Biochemist: The target is the copper chaperone CopZ from Actinomycetes: MSTTNLHVQGLTCNHCVMTVTKAVAAVPGVSAVSIDLVPHGTSTVHVDGDEAQAADVTAAITAAGYSVTD

The starting nanobody, numbered sequentially, is: QVQLQESGGGLVQPGGSLRLSCAASGSISYILAMGWYRQVPGKERELVATIDDDGSTDFADSARGRFTISRGNAKNTVYLQMNNLKPEDTAVYYCWSLVEGELYSFTWGQGTQVTVSS

Predicted structure:
Amino acid sequence: MSTTNLHVQGLTCNHCVMTVTKAVAAVPGVSAVSIDLVPHGTSTVHVDGDEAQAADVTAAITAAGYSVTD
Amino acid sequence: QVQLQESGGGLVQPGGSLRLSCAASGSISYILAMGWYRQVPGKERELVATIDDDGSTDFADSARGRFTISRGNAKNTVYLQMNNLKPEDTAVYYCWSLVEGELYSFTWGQGTQVTVSS
Repeated sequence: MSTTNLHVQGLTCNHCVMTVTKAVAAVPGVSAVSIDLVPHGTSTVHVDGDEAQAADVTAAITAAGYSVTD
Repeated sequence: QVQLQESGGGLVQPGGSLRLSCAASGSISYILAMGWYRQVPGKERELVATIDDDGSTDFADSARGRFTISRGNAKNTVYLQMNNLKPEDTAVYYCWSLVEGELYSFTWGQGTQVTVSS
């Protein structure tokens, strides 16, 4: 299984985490999502899944209203 | 580490009802949300229902009005009541959870088969 790590700006609270996590979990091929929350900083979103494409995950997070860096 | 165990799936006739149960166990700090996905073989998974820690619920359009979701008193268990089932509801139903701990973790269980057929 592969893991994708994405750096996401703007996560501050439980609602932000829930929004991003639901959006990423809906992406085809995702088997798990975890988030290392750094409020007001750069949080790391860990995405597991062999078929999950980083571009699709990035698009899901951006559509939810949060910036992905790197 | 959170483990999810689904139960309650089975074979039912169109128009029938089933109640799915899911229990979370393991190292649980705080469950922010629980819910259900379903997957038909060869198709993408569909988010069916969500219940948050404050009791707010949300449903996919395909389930709205026919399904209800609730949590048990201990808040480590979630139930999906499925009414007026249709053949297109046939799928493997997965319980999922979002848990606040060292990391925020979203996982889902092994799944339970629901088959709606005459």

Structural biologist: Every structure here is modelled, so every binding effect is a prediction, not a measurement.

Biochemist: In the binder's CDR3, Leu103 lies against target Ser34, Ile35 and Asp36, and Phe106 against target Thr21, Ala25 and Val33. Does L103R/F106M disrupt association?

Structural biologist: No, predicted association improves, making this the reference. Arg103 hydrogen-bonds to target Ser34 and forms a salt bridge with Asp36. Flexible Met106 keeps phenylalanine's contacts, including a backbone hydrogen bond to target Val33, and adds Ala32. Either change could help.

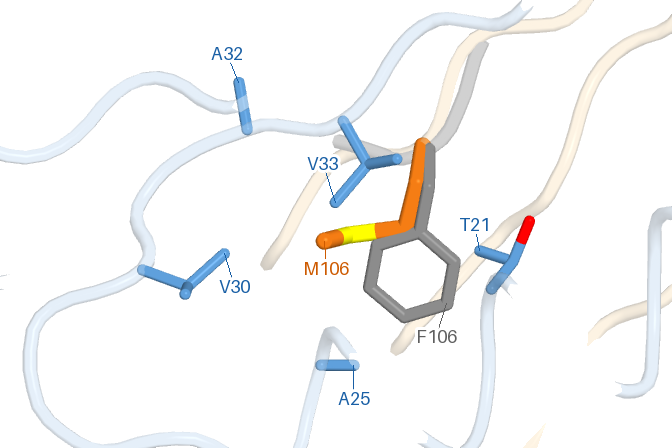
F106M near target Thr21, Ala25 and Val33, with the old side chain gray, the new orange and target residues blue. In every panel, a dashed line is a polar contact in that particular model; a bond that most other predictions lack is treated as absent in the text.

Biochemist: Binder Asp52, in CDR2, touches target Met18, while Glu100 hydrogen-bonds to target Asn14 and Arg103 pairs with Asp36. Would I regret ordering D52Y/E100T/R103S?

Structural biologist: Probably; predicted binding worsens. Tyr52 adds a hydrogen bond to target Lys22, but Thr100 loses contact and uncharged Ser103 forfeits the salt bridge, which may outweigh that gain.

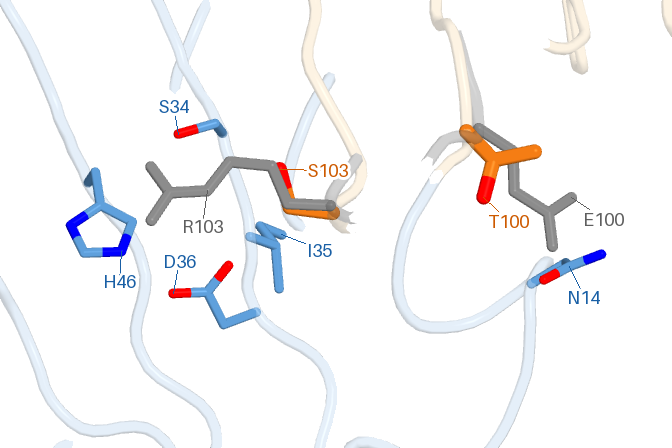
R103S and E100T near target Asn14, Ser34 and Asp36.

Biochemist: Binder Leu32, in CDR1, rests on target Asn14; Asp58, in CDR2, has no stable partner. What's the verdict on L32Y/D58N?

Structural biologist: Unfavorable: much weaker predicted binding, with no reliable docking arrangement. Tyrosine may be too bulky there, but I can't separate the changes.

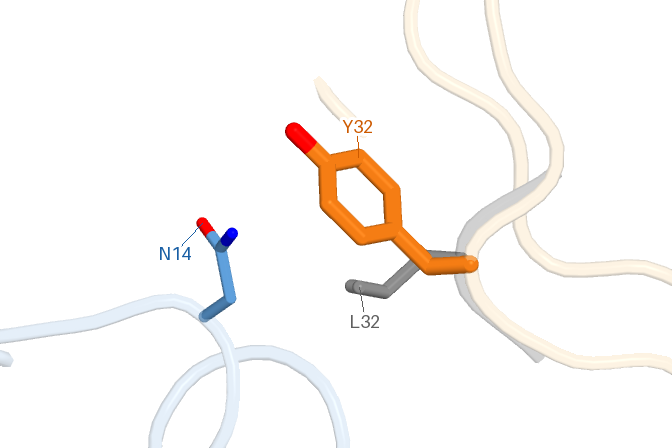
L32Y beside target Asn14.

Biochemist: Does L32T/R103T, at the binder's contacts with target Asn14 and Asp36, disrupt association?

Structural biologist: Yes, predicted association weakens. Thr32 only grazes target Asn14, and Thr103 touches Asp36 without pairing charges. Both losses plausibly contribute.

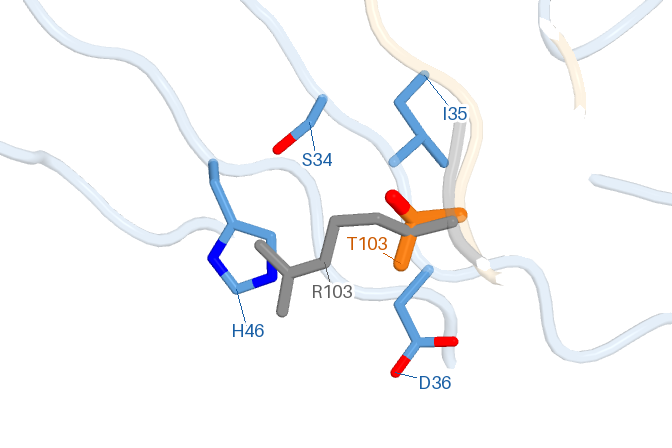
R103T near target Ser34 and Asp36.

Biochemist: Binder Tyr104 hydrogen-bonds to target Asn14 and the Ile35 backbone, and lies against Val17 and Leu37. Its neighbor Ser105 skims target Val33 and Ser34. With Leu32 also leaving its Asn14 contact, would I regret L32T/Y104T/S105R?

Structural biologist: Probably; predicted binding falls sharply, and the model finds no convincing placement. I suspect the loss of the ring spanning target helix and strand.

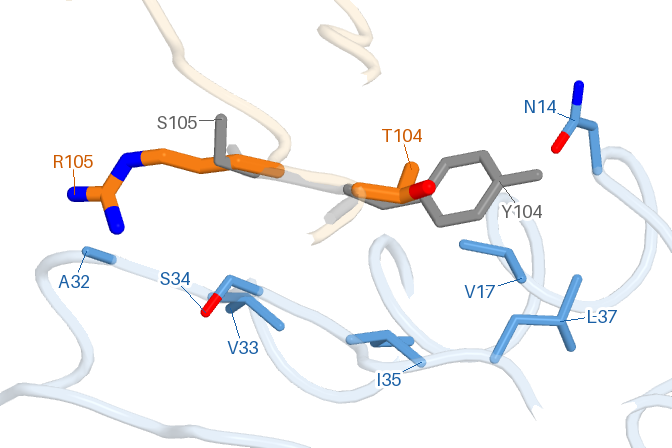
Y104T and S105R near target Asn14, Val17, Ser34 and Leu37.

Biochemist: Binder Ser29, in CDR1, makes no lasting contact, and Leu32 meets target Asn14. Your verdict on S29D/L32V?

Structural biologist: Favorable: stronger predicted binding, and the new reference. Val32 still meets target Asn14, Asp29 stays free, and binder Leu98 now reaches target Val17. A compact hydrophobe at 32 may let the loops settle better, though neither change is isolated.

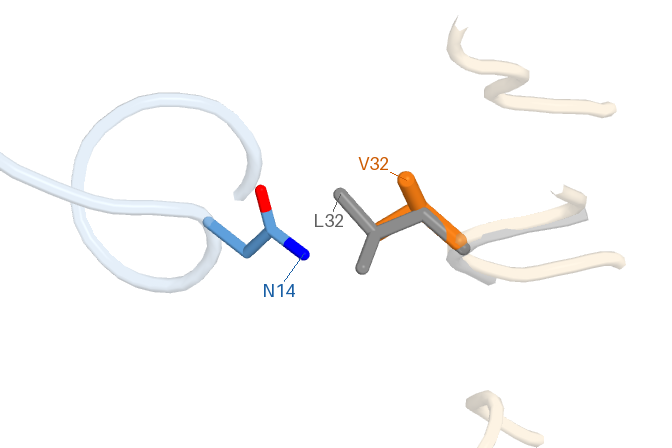
L32V beside target Asn14.

Biochemist: Binder Leu98, in CDR3, covers target Val17, Met18 and Thr21, and Arg103 engages Ser34 and Asp36. Does L98I/R103S disrupt association?

Structural biologist: Yes, severely, the model predicts. Ile98 misses target Val17, perhaps because it branches nearer the backbone, and Ser103 loses the salt bridge. Binder Thr50 and Asp58 also lose their polar links to target Lys22.

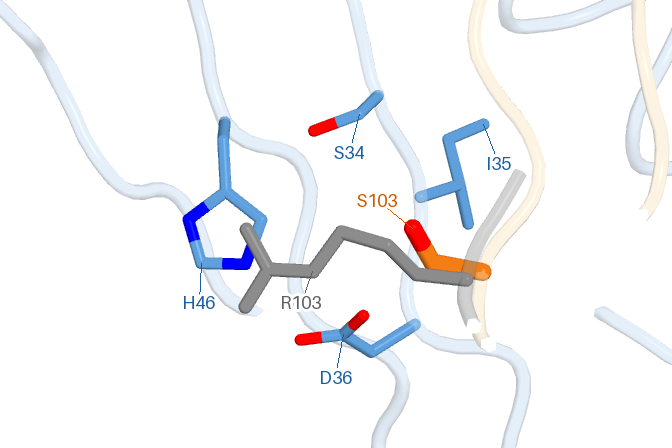
R103S near target Ser34 and Asp36.

Biochemist: In the reference, binder Asp58 now pairs with target Lys22, Glu100 only brushes Asn14, and Ser105 skims Val33 and Ser34. Would I regret D58E/E100L/S105H?

Structural biologist: No, predicted binding improves, so all three carry forward. Glu58 keeps the salt bridge, Leu100 has no steady partner, and His105 takes over Arg103's hydrogen bond to target Ser34. Binder Tyr104 also packs against target Ile35, so a snugger fit along that strand may explain the gain.

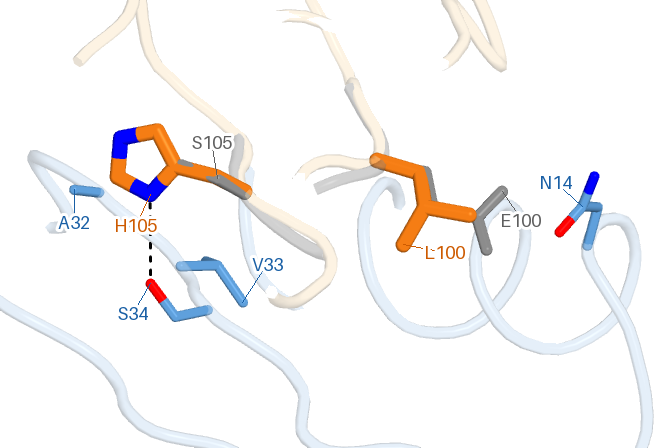
S105H and E100L near target Asn14, Val33 and Ser34.

Biochemist: Binder Asp52 touches target Met18, and CDR3's Glu102 has no regular contact. What's the verdict on D52E/E102G?

Structural biologist: Unfavorable: weaker predicted binding. The longer Glu52 hydrogen-bonds to target His15, but binder His105 loses its bond to Ser34 and Tyr104 its packing on Ile35. The new reach may shift CDR3.

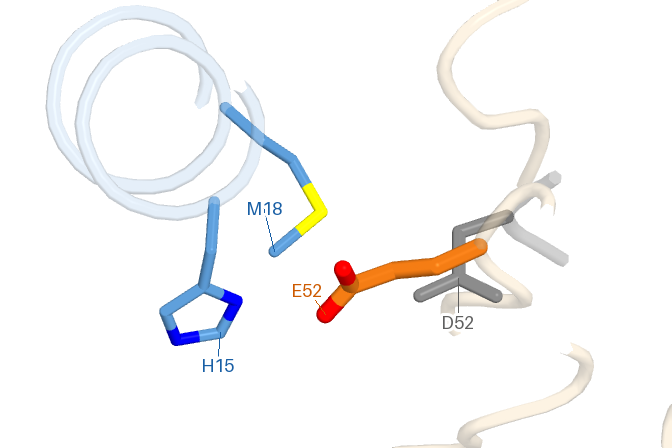
D52E near target His15 and Met18.

Biochemist: Binder Ala33 grazes target Met18, Trp96 leans on Lys22, and Tyr104 spans Asn14, Val17, Ile35 and Leu37. Does A33L/W96Q/Y104H disrupt association?

Structural biologist: Yes, predicted association drops steeply, leaving no trustworthy pose. Replacing two large aromatics with smaller polar residues probably costs packing, though Leu33 could also interfere.

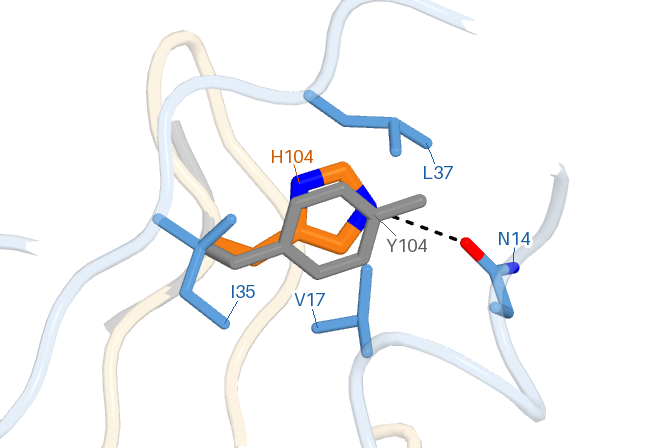
Y104H near target Asn14, Val17, Ile35 and Leu37.

Biochemist: Binder Met106 touches target Thr21, Ala25, Ala32 and Val33, and Asp52 touches Met18. Would I regret D52E/M106F?

Structural biologist: Probably; predicted binding gets much worse. Glu52 again reaches target His15, and Phe106 misses Ala32. The drop exceeds that of D52E/E102G, hinting that pliable methionine fits better than a rigid ring.

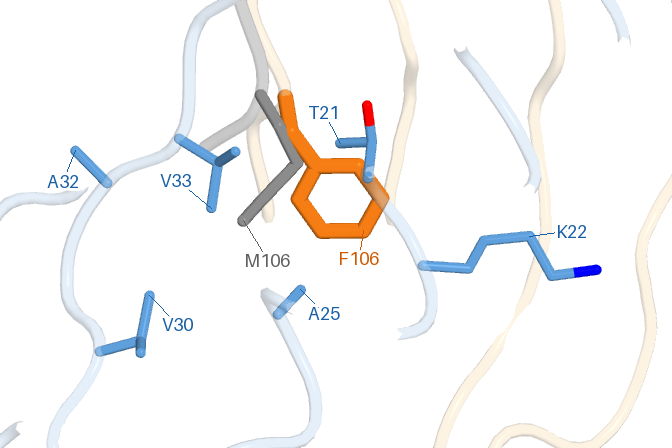
M106F near target Thr21, Ala25, Ala32 and Val33.

Biochemist: Binder Ala33 grazes target Met18, Arg103 pairs with Asp36, and Tyr104 hydrogen-bonds to Asn14. Your verdict on A33S/R103K/Y104F?

Structural biologist: Unfavorable: predicted binding declines. Ser33 settles against target Met18, but Lys103 makes no salt bridge despite its charge, and Phe104 lacks the hydroxyl to bond with Asn14. These conservative swaps apparently sacrifice useful polar contacts.

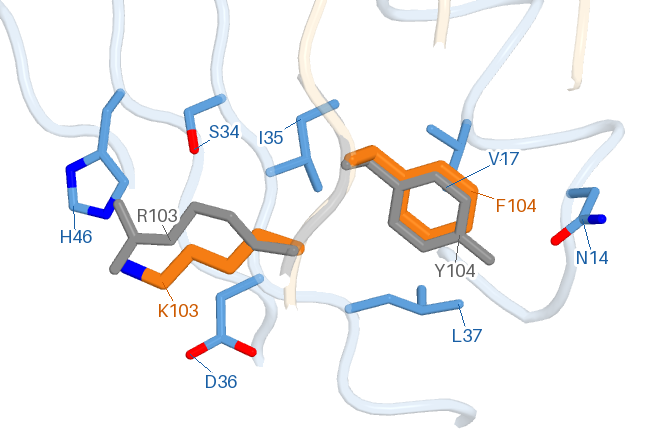
Y104F and R103K near target Asn14, Val17 and Asp36.

Biochemist: Binder Gly101, in CDR3, has no steady partner, while Asp52 sits on target Met18. Does D52E/G101H disrupt association?

Structural biologist: Yes, predicted association suffers. His101 finds no partner either. As in every Glu52 mutant, a bond to target His15 appears while binder His105's bond to Ser34 disappears, suggesting a poor trade.

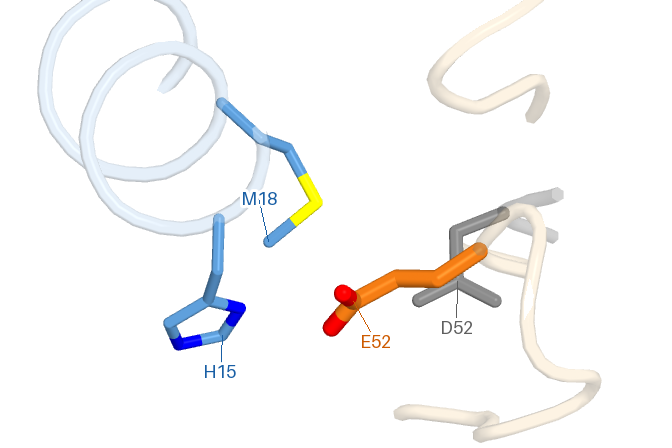
D52E beside target His15 and Met18.

Biochemist: Back to binder Ala33 near target Met18, Arg103 at Asp36 and Tyr104 at Asn14. Would I regret A33S/R103I/Y104H?

Structural biologist: Probably; predicted binding is far weaker. Ser33 and Ile103 make only glancing contacts, and His104 still touches target Val17 and Leu37 but loses Asn14. Losing that bond and the salt bridge likely hurts.

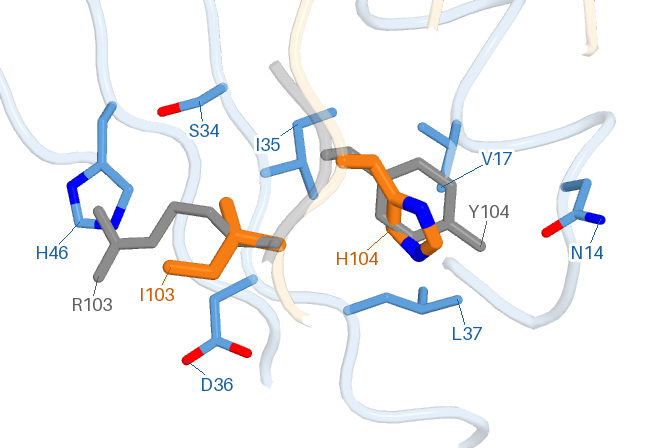
Y104H and R103I near target Asn14, Val17, Asp36 and Leu37.

Biochemist: Binder Asp53, in CDR2, brushes target Asn14, which Tyr104 hydrogen-bonds. What's the verdict on D53R/Y104Q?

Structural biologist: Unfavorable: a large predicted loss, with no dependable pose. Glutamine can hydrogen-bond but probably can't replace the ring's packing; the charge reversal may contribute too.

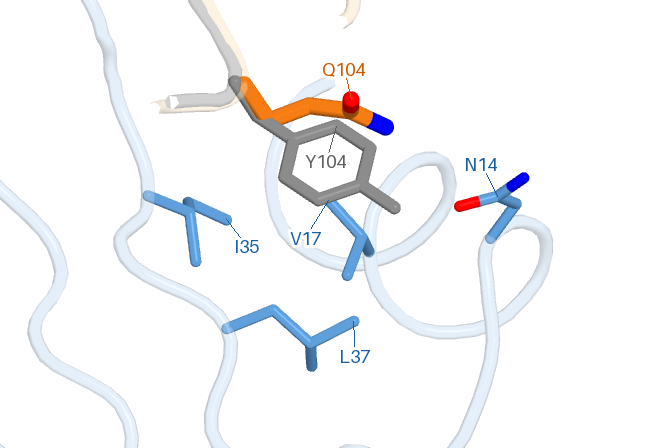
Y104Q near target Asn14, Val17, Ile35 and Leu37.

Biochemist: Does D52N/Y104W disrupt association, given binder Asp52's contact with target Met18 and Tyr104's reach from Asn14 to Leu37?

Structural biologist: Yes, the predicted disruption is large. Asn52 scarcely reaches target Met18, and Trp104 loses both Leu37 and the Asn14 hydrogen bond. A bigger ring seems no substitute for tyrosine's shape.

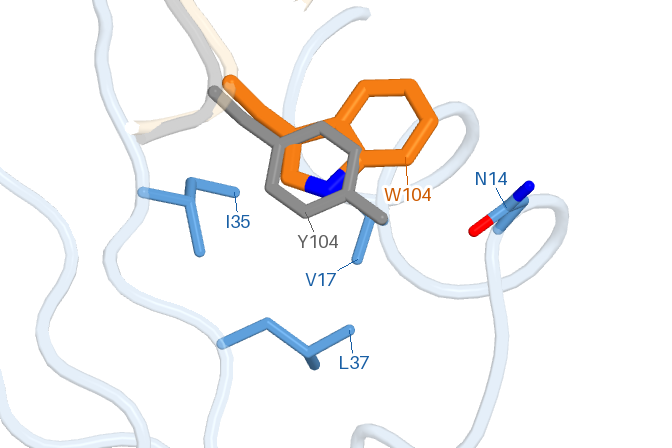
Y104W near target Asn14, Val17, Ile35 and Leu37.

Biochemist: Binder Thr107 skims target Ser31, while Tyr104 sits among Asn14, Val17, Ile35 and Leu37. Would I regret Y104A/T107R?

Structural biologist: Probably; predicted binding plunges. Arg107 merely brushes target Ala32, and Ala104 retains only the backbone bond to Ile35, which seems insufficient without side-chain packing.

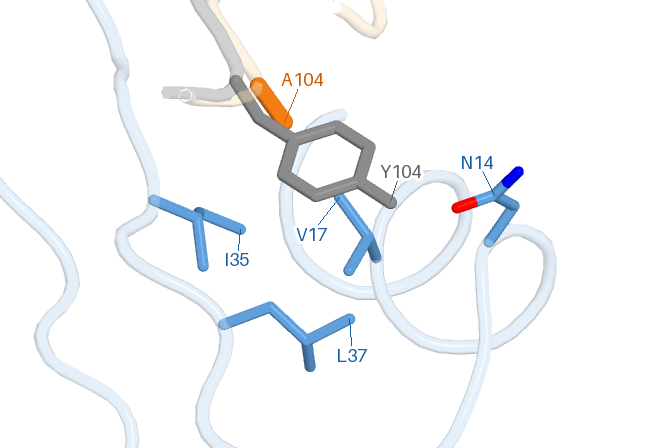
Y104A near target Asn14, Val17, Ile35 and Leu37.

Biochemist: Binder Tyr30, in CDR1, grazes target Asn14, and Met106 lies between Thr21 and Val33. Your verdict on Y30E/M106W?

Structural biologist: Unfavorable: weaker predicted binding. Glu30 has no steady contact. Trp106 reaches target Val30 and Ser31 but loses Thr21 and the Val33 backbone bond. Its bulk may displace the binder, which also loses packing on target Val17 and Met18.

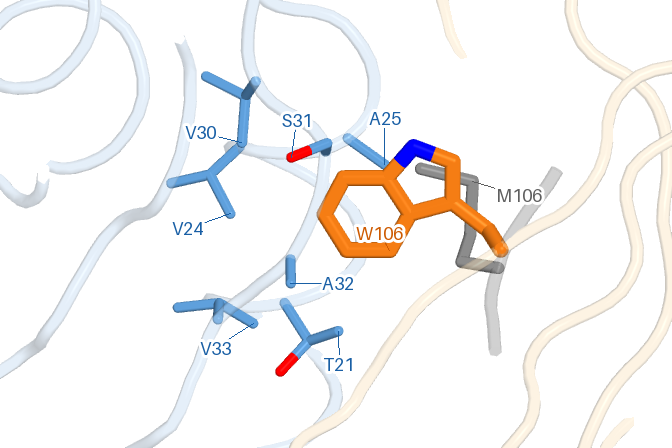
M106W near target Thr21, Val30 and Val33, with the old binder overlaid on the new pose.

Biochemist: Which design comes out best?

Structural biologist: The reference carrying S29D/L32V/D58E/E100L/L103R/S105H/F106M. It is predicted to bind far better than the start, with moderate confidence in the interface.

Its sequence is: QVQLQESGGGLVQPGGSLRLSCAASGSIDYIVAMGWYRQVPGKERELVATIDDDGSTEFADSARGRFTISRGNAKNTVYLQMNNLKPEDTAVYYCWSLVLGERYHMTWGQGTQVTVSS

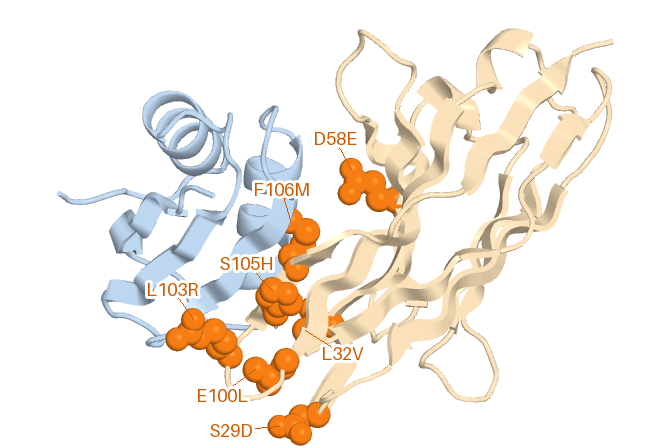
The final complex, with the target pale blue, the binder pale orange and changed side chains as orange spheres.

Biochemist: So what does this target want from a binder?

Structural biologist: The predictions favor a CDR3 that makes backbone bonds to the target strand at Val33 and Ile35 while packing against the neighboring helix. They favor binder Tyr104 for its ring and its hydrogen bond to target Asn14, flexible Met106 between helix and strand, and Leu98 over target Val17, Met18 and Thr21. Among polar contacts, they favor binder Arg103 against target Asp36, His105 at Ser34, and an acid at binder 58 facing Lys22, supported by Thr50 and Trp96. Compact valine suits binder 32, and short aspartate suits 52.

Avoid replacing binder Tyr104, Arg103 or Asp52, or putting an aromatic at 106. Each was predicted to weaken binding, though always alongside other changes, so the repeated patterns deserve more trust than any single mutant.